# Side-chain swaps in a minibinder against a DUF1805 protein

The target is a DUF1805 domain-containing protein from Planctomycetota.

Target sequence: MSLTKLGYSHRILETPYGPVLGCSYRWPTGQYCAIHTDQGILGCGLYDCEVATKFSMPVAIARGTPDKPLREPEDLLEAKVAEVSEAAMQAGVVPGMTGLEAIAKLLRFS

Starting binder sequence: SDEERERRLFDRIGRMLARWAREMEKYLPPEDARQMRRLMDEAEDGDLEKIAAAIQQLLALMFFARFRNQ

Predicted complex (target, then binder):
């Protein structure tokens, strides 16, 4: 049974800074999505940056709008980063940048 | 090749997740810690479905369960 039949899907997203792993999760009462890299995670608002900071995990949380909810990992690229863990901040990710800009910082492009 | 490049990405993500799982094990009930370890070990093989399952389980254990139990 594939994970897509259980409300999970993934795909490789090509970005100007290299490939990343896009994930989408759905269940009857909700959903979330994330982009994983080998340097950290860009996710929706269900992540917890205090937990990520405690474990030295680079995590940036993006927030959607009513017109552009975060349903698929591609949506994260245009969304605005709202929160960052300490490790993500040390990589250069700051609130207000786009998800794509955050990916660039995590993968060490300027 | 593109296939080799993608395989390397999955391997690096799997190793990063395993490192984080080892940091977290001490804060989980023993049964949950064993489950996380099994998933992380499977993810280190680079199998995409196993990496995805491990990511989902890690997120549930780290973020959703802690958030709901505060």

All structures and binding outcomes here are computational predictions, and none has been measured.

## R19M/Y27F/F63Y/R66S

In the starting binder, Y27 on helix 1 rests against target F55, and F63 on helix 3 against target Y47. Binder R19 and R66 have no lasting contacts. With all four swapped, predicted affinity falls, and the starting design remains the current lead. The variant has no reliable pose, so the loss cannot be traced to one swap.

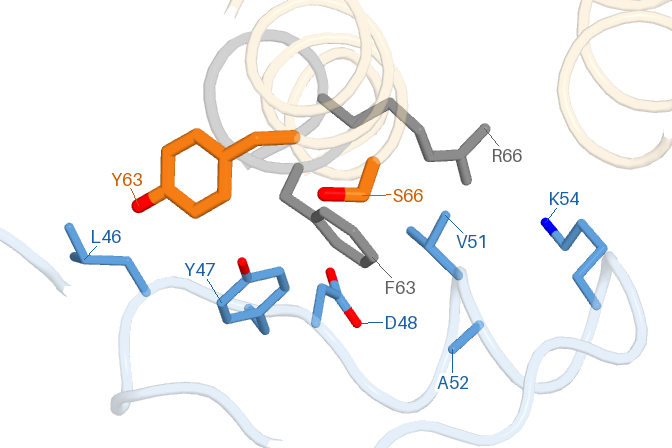
F63Y and R66S, overlaid on the earlier pose near target Y47, D48 and V51, with old side chains gray, new ones orange and target residues blue. Dashes in these pictures mark polar contacts in a single prediction; the discussion ignores those that don't recur across predictions.

## R5N/F10M/R12L/M62V

Binder R5 and R12 form salt bridges with target E14 and D38, while binder F10 and M62 pack against target L21 and M57. The combination ranks worse and is dropped. Its placement on the target is uncertain. Removing charge pairs and altering nonpolar packing at once may be too much for the interface.

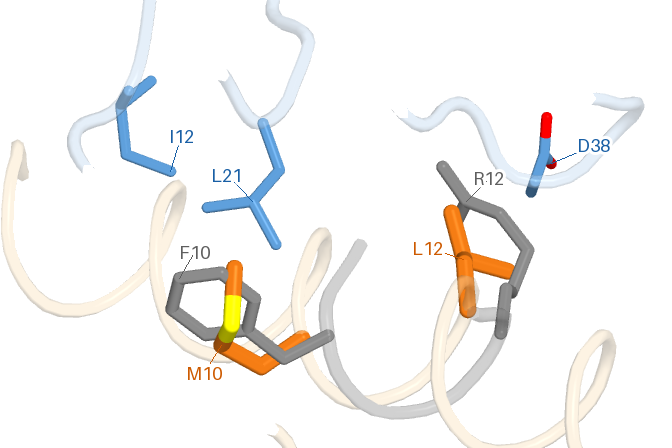
F10M and R12L near target I12, L21 and D38.

## L9I/I13P

On helix 1, L9 covers target P19 and V20, and I13 meets target L21, H36 and T37. This step is predicted to be harmful and is discarded. No dependable pose emerges. Proline lacks the backbone hydrogen that a helix needs, making I13P the likelier cause, although L9I may contribute.

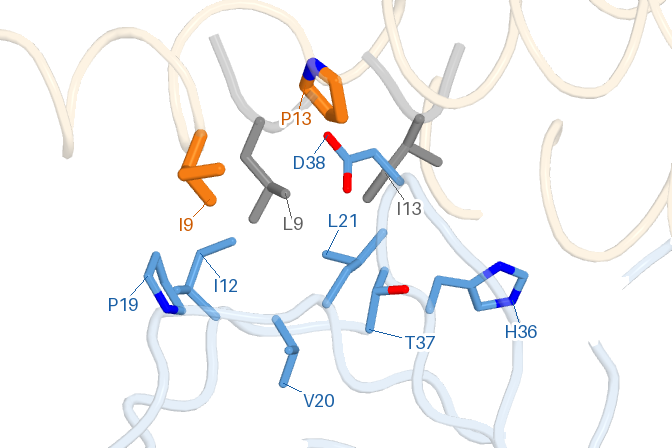
L9I and I13P near target P19, V20, L21, H36 and T37.

## M24V/E49D

Binder M24 lies against target F55, whereas E49 on helix 3 has no steady partner. Predicted affinity holds level, and the current lead stands. Binder V24 still reaches target F55, suggesting that a shorter nonpolar side chain suffices, and binder D49 only grazes target H10.

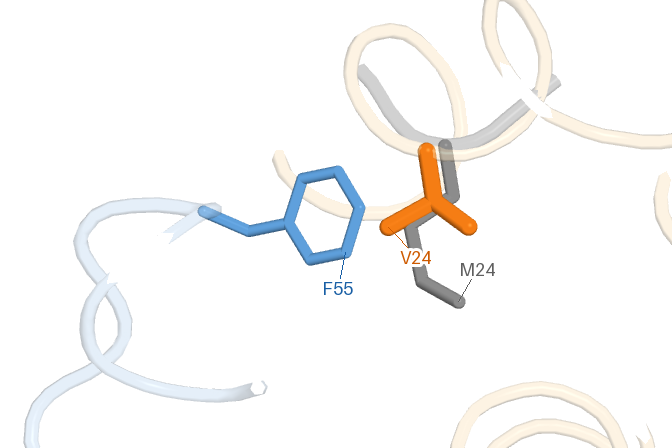
M24V beside target F55.

## F10Y/L48I/E49P/R66M

Binder F10 packs against target L21, binder L48 brushes target H10, and binder E49 and R66 make no stable contact. The variant ranks about the same and is not adopted. In a shifted pose, binder Y10 keeps target L21 and hydrogen-bonds to target H10, while binder M66 meets target V51. Binder I48 and P49 lack partners and binder A52 leaves target Y8, so gains and losses may cancel.

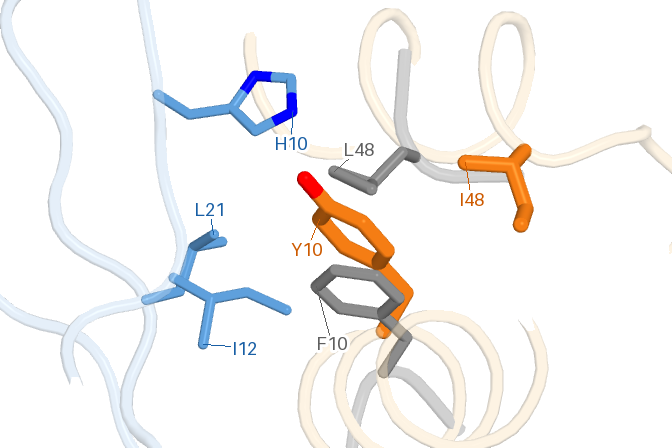
F10Y and L48I near target H10, I12 and L21.

## L9E/R12Q/E49Q/F63M

Binder L9 sits on target P19 and V20, binder R12 pairs with target D38, and binder F63 touches target Y47; binder E49 is unengaged. Predicted affinity decreases, and the swaps are rejected. The model cannot place this variant with confidence. A carboxylate on a nonpolar patch and the loss of a charge pair are both plausible causes.

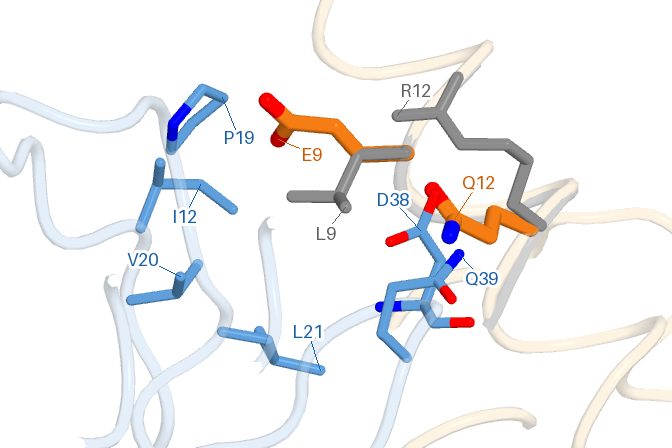
L9E and R12Q, overlaid on the earlier pose near target P19, V20 and D38.

## E49F

Binder E49, which has no regular partner, becomes a large aromatic residue. The swap is predicted to be harmless but is not kept. Phenylalanine finds no steady contact either, so its added nonpolar surface apparently goes unused.

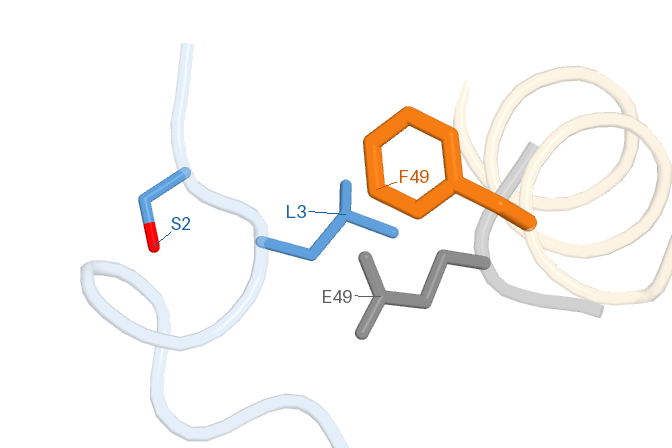
E49F near target S2 and L3.

## F64V

Binder F64, in the loop after helix 3, leans on target L46. Shrinking it leaves predicted affinity essentially unchanged, and the current lead stays. Valine loses the contact, but binder Y27, I55 and R66 pick up target K54, Y25 and D48, respectively. The ring seems dispensable, perhaps because these contacts compensate.

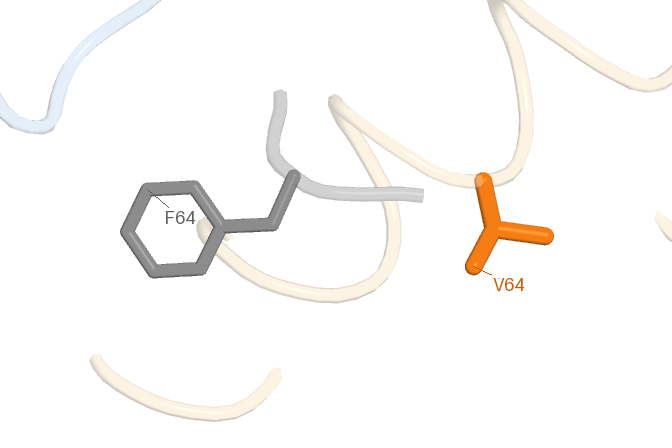
F64V, with the old binder overlaid on the new pose and no target residue close enough to draw.

## E49L

Leucine replaces the unpartnered binder E49. The variant ranks level with the current lead and is set aside. Binder L49 just skims target L3, and binder Y27 gains target K54. There seems to be little for a nonpolar side chain to grip at position 49.

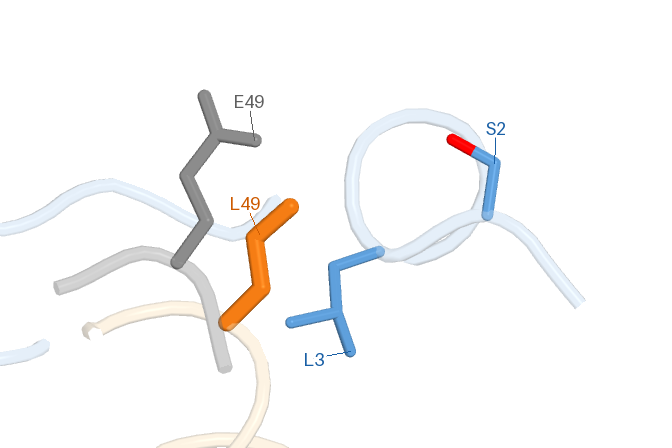
E49L near target S2 and L3.

## I13E

Binder I13 nestles against target L21, H36 and T37. With this swap alone, predicted affinity falls, so isoleucine stays. No trustworthy pose is found. Glutamate would probably bury a charge where isoleucine supplied nonpolar packing, and nearby target D38 could repel it.

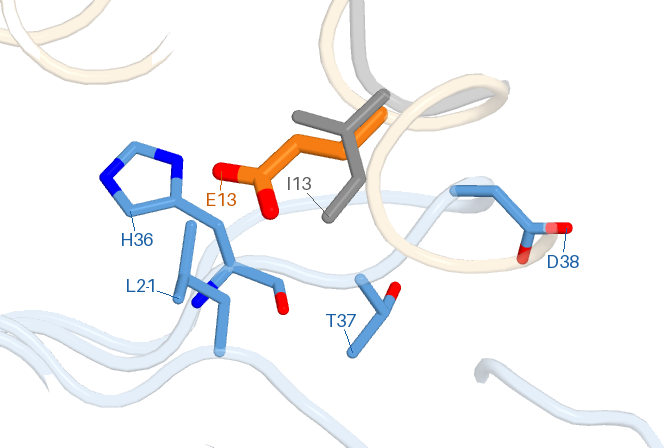
I13E, overlaid on the earlier pose near target L21, H36, T37 and D38.

## E6D/L9E/E49A/F63L

Binder E6 touches target I12, binder L9 covers target P19 and V20, and binder F63 meets target Y47; binder E49 is free. The set ranks worse and is dropped, with its pose unresolved. It shares L9E with an earlier unfavorable step, which points to a nonpolar preference at position 9, though neither step isolates that swap.

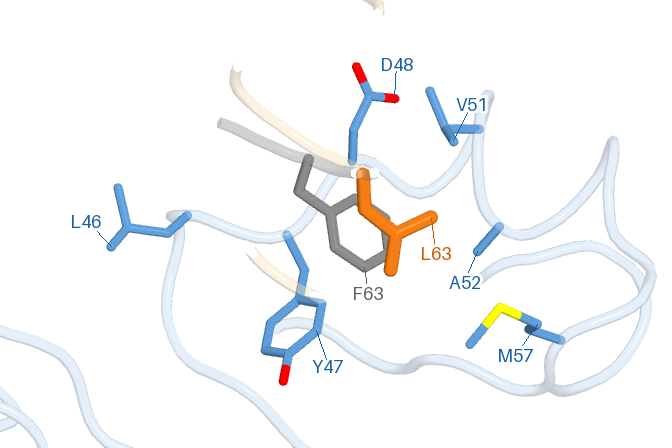
F63L near target Y47, V51, A52 and M57.

## L48V/E49D/F63Y/F64V

Binder L48 lightly touches target H10, binder E49 has no partner, and binder F63 and F64 rest on target Y47 and L46. Predicted affinity barely moves, leaving the current lead in place. Binder D49, Y63 and V64 have no lasting contacts. Possibly offsetting this, binder V48 packs against target H10, binder M62 reaches target V51, and binder R66 forms a salt bridge with target D48.

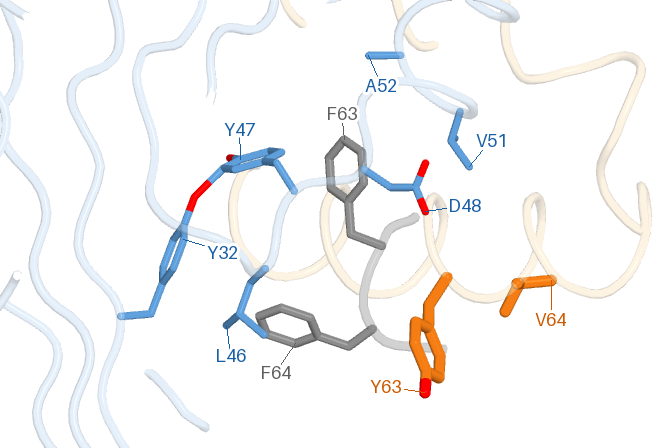
F63Y and F64V near target Y32, L46 and Y47.

## I13V/I55N

Binder I13 packs against target L21, H36 and T37, while I55 on helix 3 grazes target L21, Y25 and H36. The pair is predicted to be harmless but is not carried forward. Binder V13 retains target H36 and T37, binder N55 disengages, and binder R66 pairs with target D48. Position 13 appears to accept a smaller side chain that stays nonpolar.

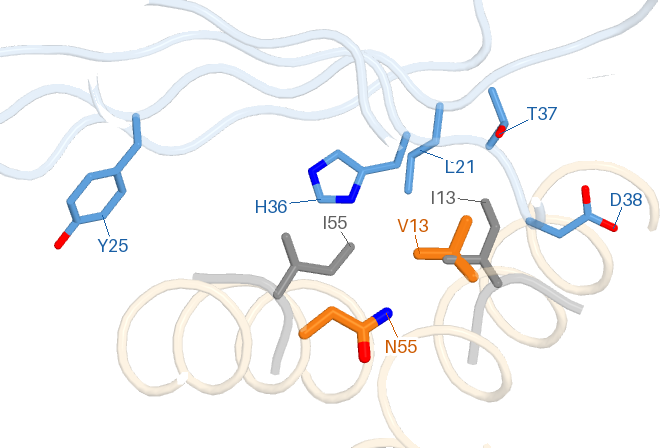
I13V and I55N near target L21, Y25, H36 and T37.

## R5W/Y27N

Binder R5 forms a salt bridge with target E14, and binder Y27 lies on target F55. Predicted affinity decreases, and the pair is rejected. Without a reliable pose, the cause is open: tryptophan may be too bulky at position 5, or asparagine too small and polar to cover target F55.

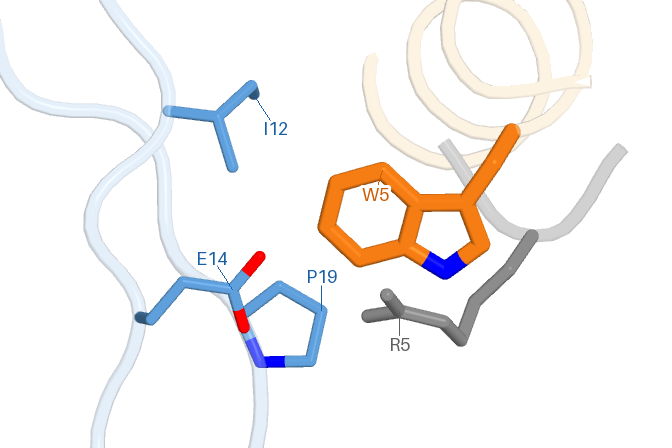
R5W near target I12, E14 and P19.

## R5V/A53H

Binder R5 pairs with target E14, and A53 on helix 3 touches target L3. The variant ranks about the same, so the current lead is retained. Binder V5 packs against target P19, binder H53 brushes target Y8, and binder Y27 gains target K54. The salt bridge thus appears replaceable, perhaps by nonpolar packing.

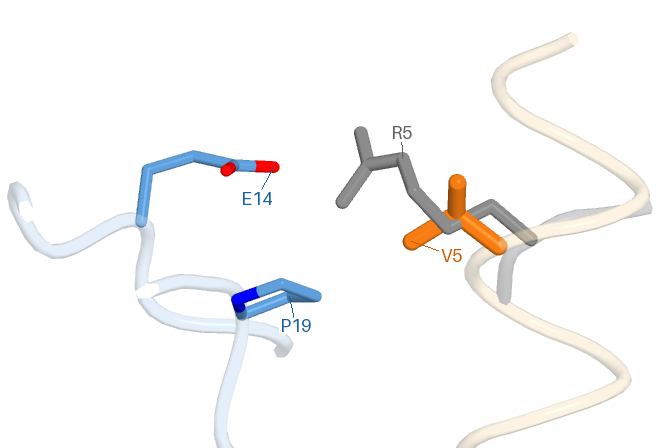
R5V near target E14 and P19.

## L59S

Binder L59, on helix 3, packs against target Y47. With serine in its place, predicted affinity rises sharply, and the variant becomes the current lead.

Binder S59 hydrogen-bonds to target H36 and Y47 and packs against that histidine. Binder I55 settles onto target L21 and binder Q57 reaches target T4, while binder A52 loses target Y8. The likely explanation is that a small hydroxyl side chain satisfies polar groups that leucine could only cover. Removing the bulk may also let helix 3 seat better.

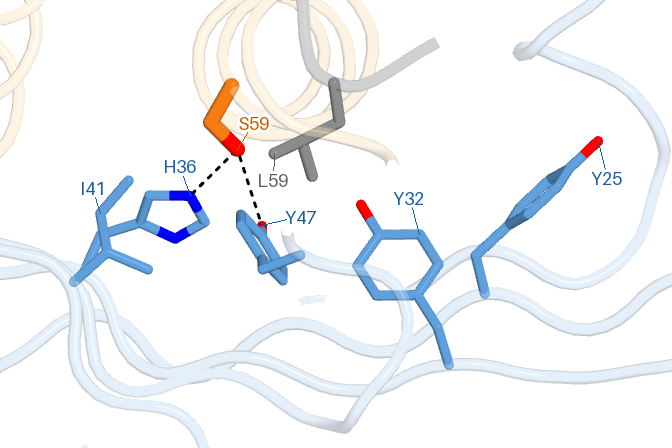
L59S among target Y25, Y32, H36, I41 and Y47.

## E23R

In the current lead, E23 on helix 1 lies against target F55. Reversing its charge is predicted to be harmless, with no gain, and the swap is not kept. Binder R23 hydrogen-bonds to the backbone of target F55, and contact with target I41 passes from binder F63 to W20. Charge appears to matter little at this position.

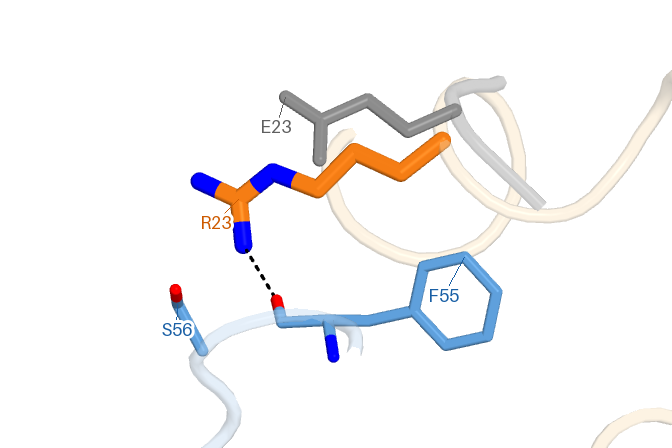
E23R near target F55 and S56.

## G14A/Y27H/E49D/A60I

Binder G14 has no target partner, and binder Y27 rests on target F55. On helix 3, E49 grazes target Y8 and H10, and A60 grazes target L3 and Y32. Predicted affinity increases, and all four swaps join L59S in the current lead.

Binder I60 now packs against target Y32 and binder D49 against target H10, while binder H27 keeps a ring on target F55. Binder A14 makes no contact but may stiffen helix 1. Binder Q57, F63 and F64 lose target T4, I41 and Y32, respectively. Better filling at position 60 is a plausible contributor, but no swap can be credited alone, and E49D brought no gain in earlier combinations.

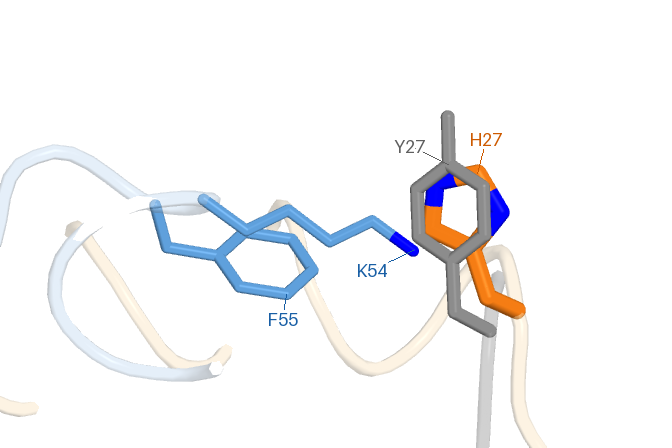
Y27H near target K54 and F55.

## E6A/F10L

Binder E6 packs against target I12, and binder F10 against target I12 and L21. Trimming both is predicted to be helpful, and the pair is carried forward.

Binder A6 only skims target I12, while binder L10 keeps target L21. Binder R5, R8 and L9 all gain contact with target F109, as binder I13 and M16 lose target L21 and D38, respectively. The smaller side chains may let helix 1 settle toward the target's C-terminal tail, though their separate effects are unknown.

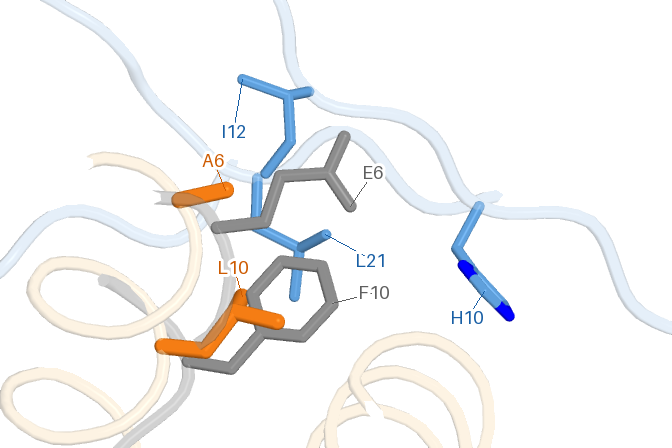
E6A and F10L near target H10, I12 and L21.

## The resulting design

The best design carries E6A/F10L/G14A/Y27H/E49D/L59S/A60I. It ranks far better than the start, and its interface is predicted with confidence.

Final binder sequence: SDEERARRLLDRIARMLARWAREMEKHLPPEDARQMRRLMDEAEDGDLDKIAAAIQQLSILMFFARFRNQ

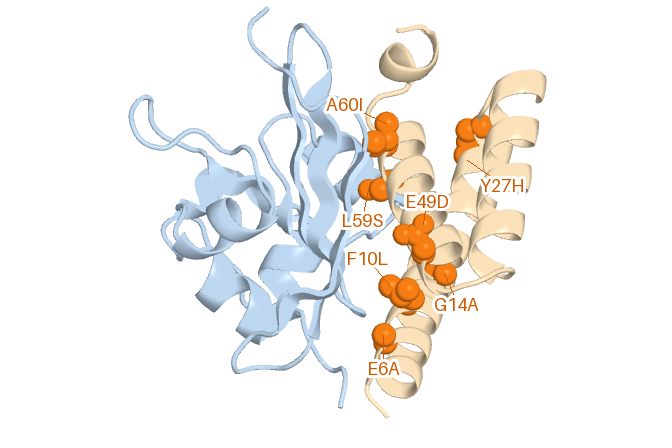
The final complex, with the target pale blue, the binder pale orange and side chains that differ from the start as orange spheres.

## What this target wants from a binder

The predictions most clearly favor a small hydrogen-bonding side chain at binder position 59, where serine engages target H36 and Y47. Around it, the final model is largely nonpolar: binder I55 lies on target L21 and H36, binder I60 on target Y8 and Y32, and binder F63 on target Y47, V51 and M57. Binder D49 and Q56 add hydrogen bonds to target H10 and the backbone of target S24, although position 49 tolerates varied chemistry.

Along helix 1, the predictions favor aliphatic residues at positions 9, 10 and 13, facing target P19 to L21, H36 and T37, with a small residue at position 6 accompanying L10. Binder W20 covers target M57 and P58, and binder M24 and a ring at position 27 meet target F55. Binder R5 and R12 pair with target E14 and D38, and both also touch target F109. The R5 salt bridge seems optional, whereas both variants lacking R12 rank worse, albeit alongside other swaps.

The predictions argue against leucine at binder position 59 and glutamate at position 13. Less certainly, they also disfavor proline at position 13 and glutamate at position 9.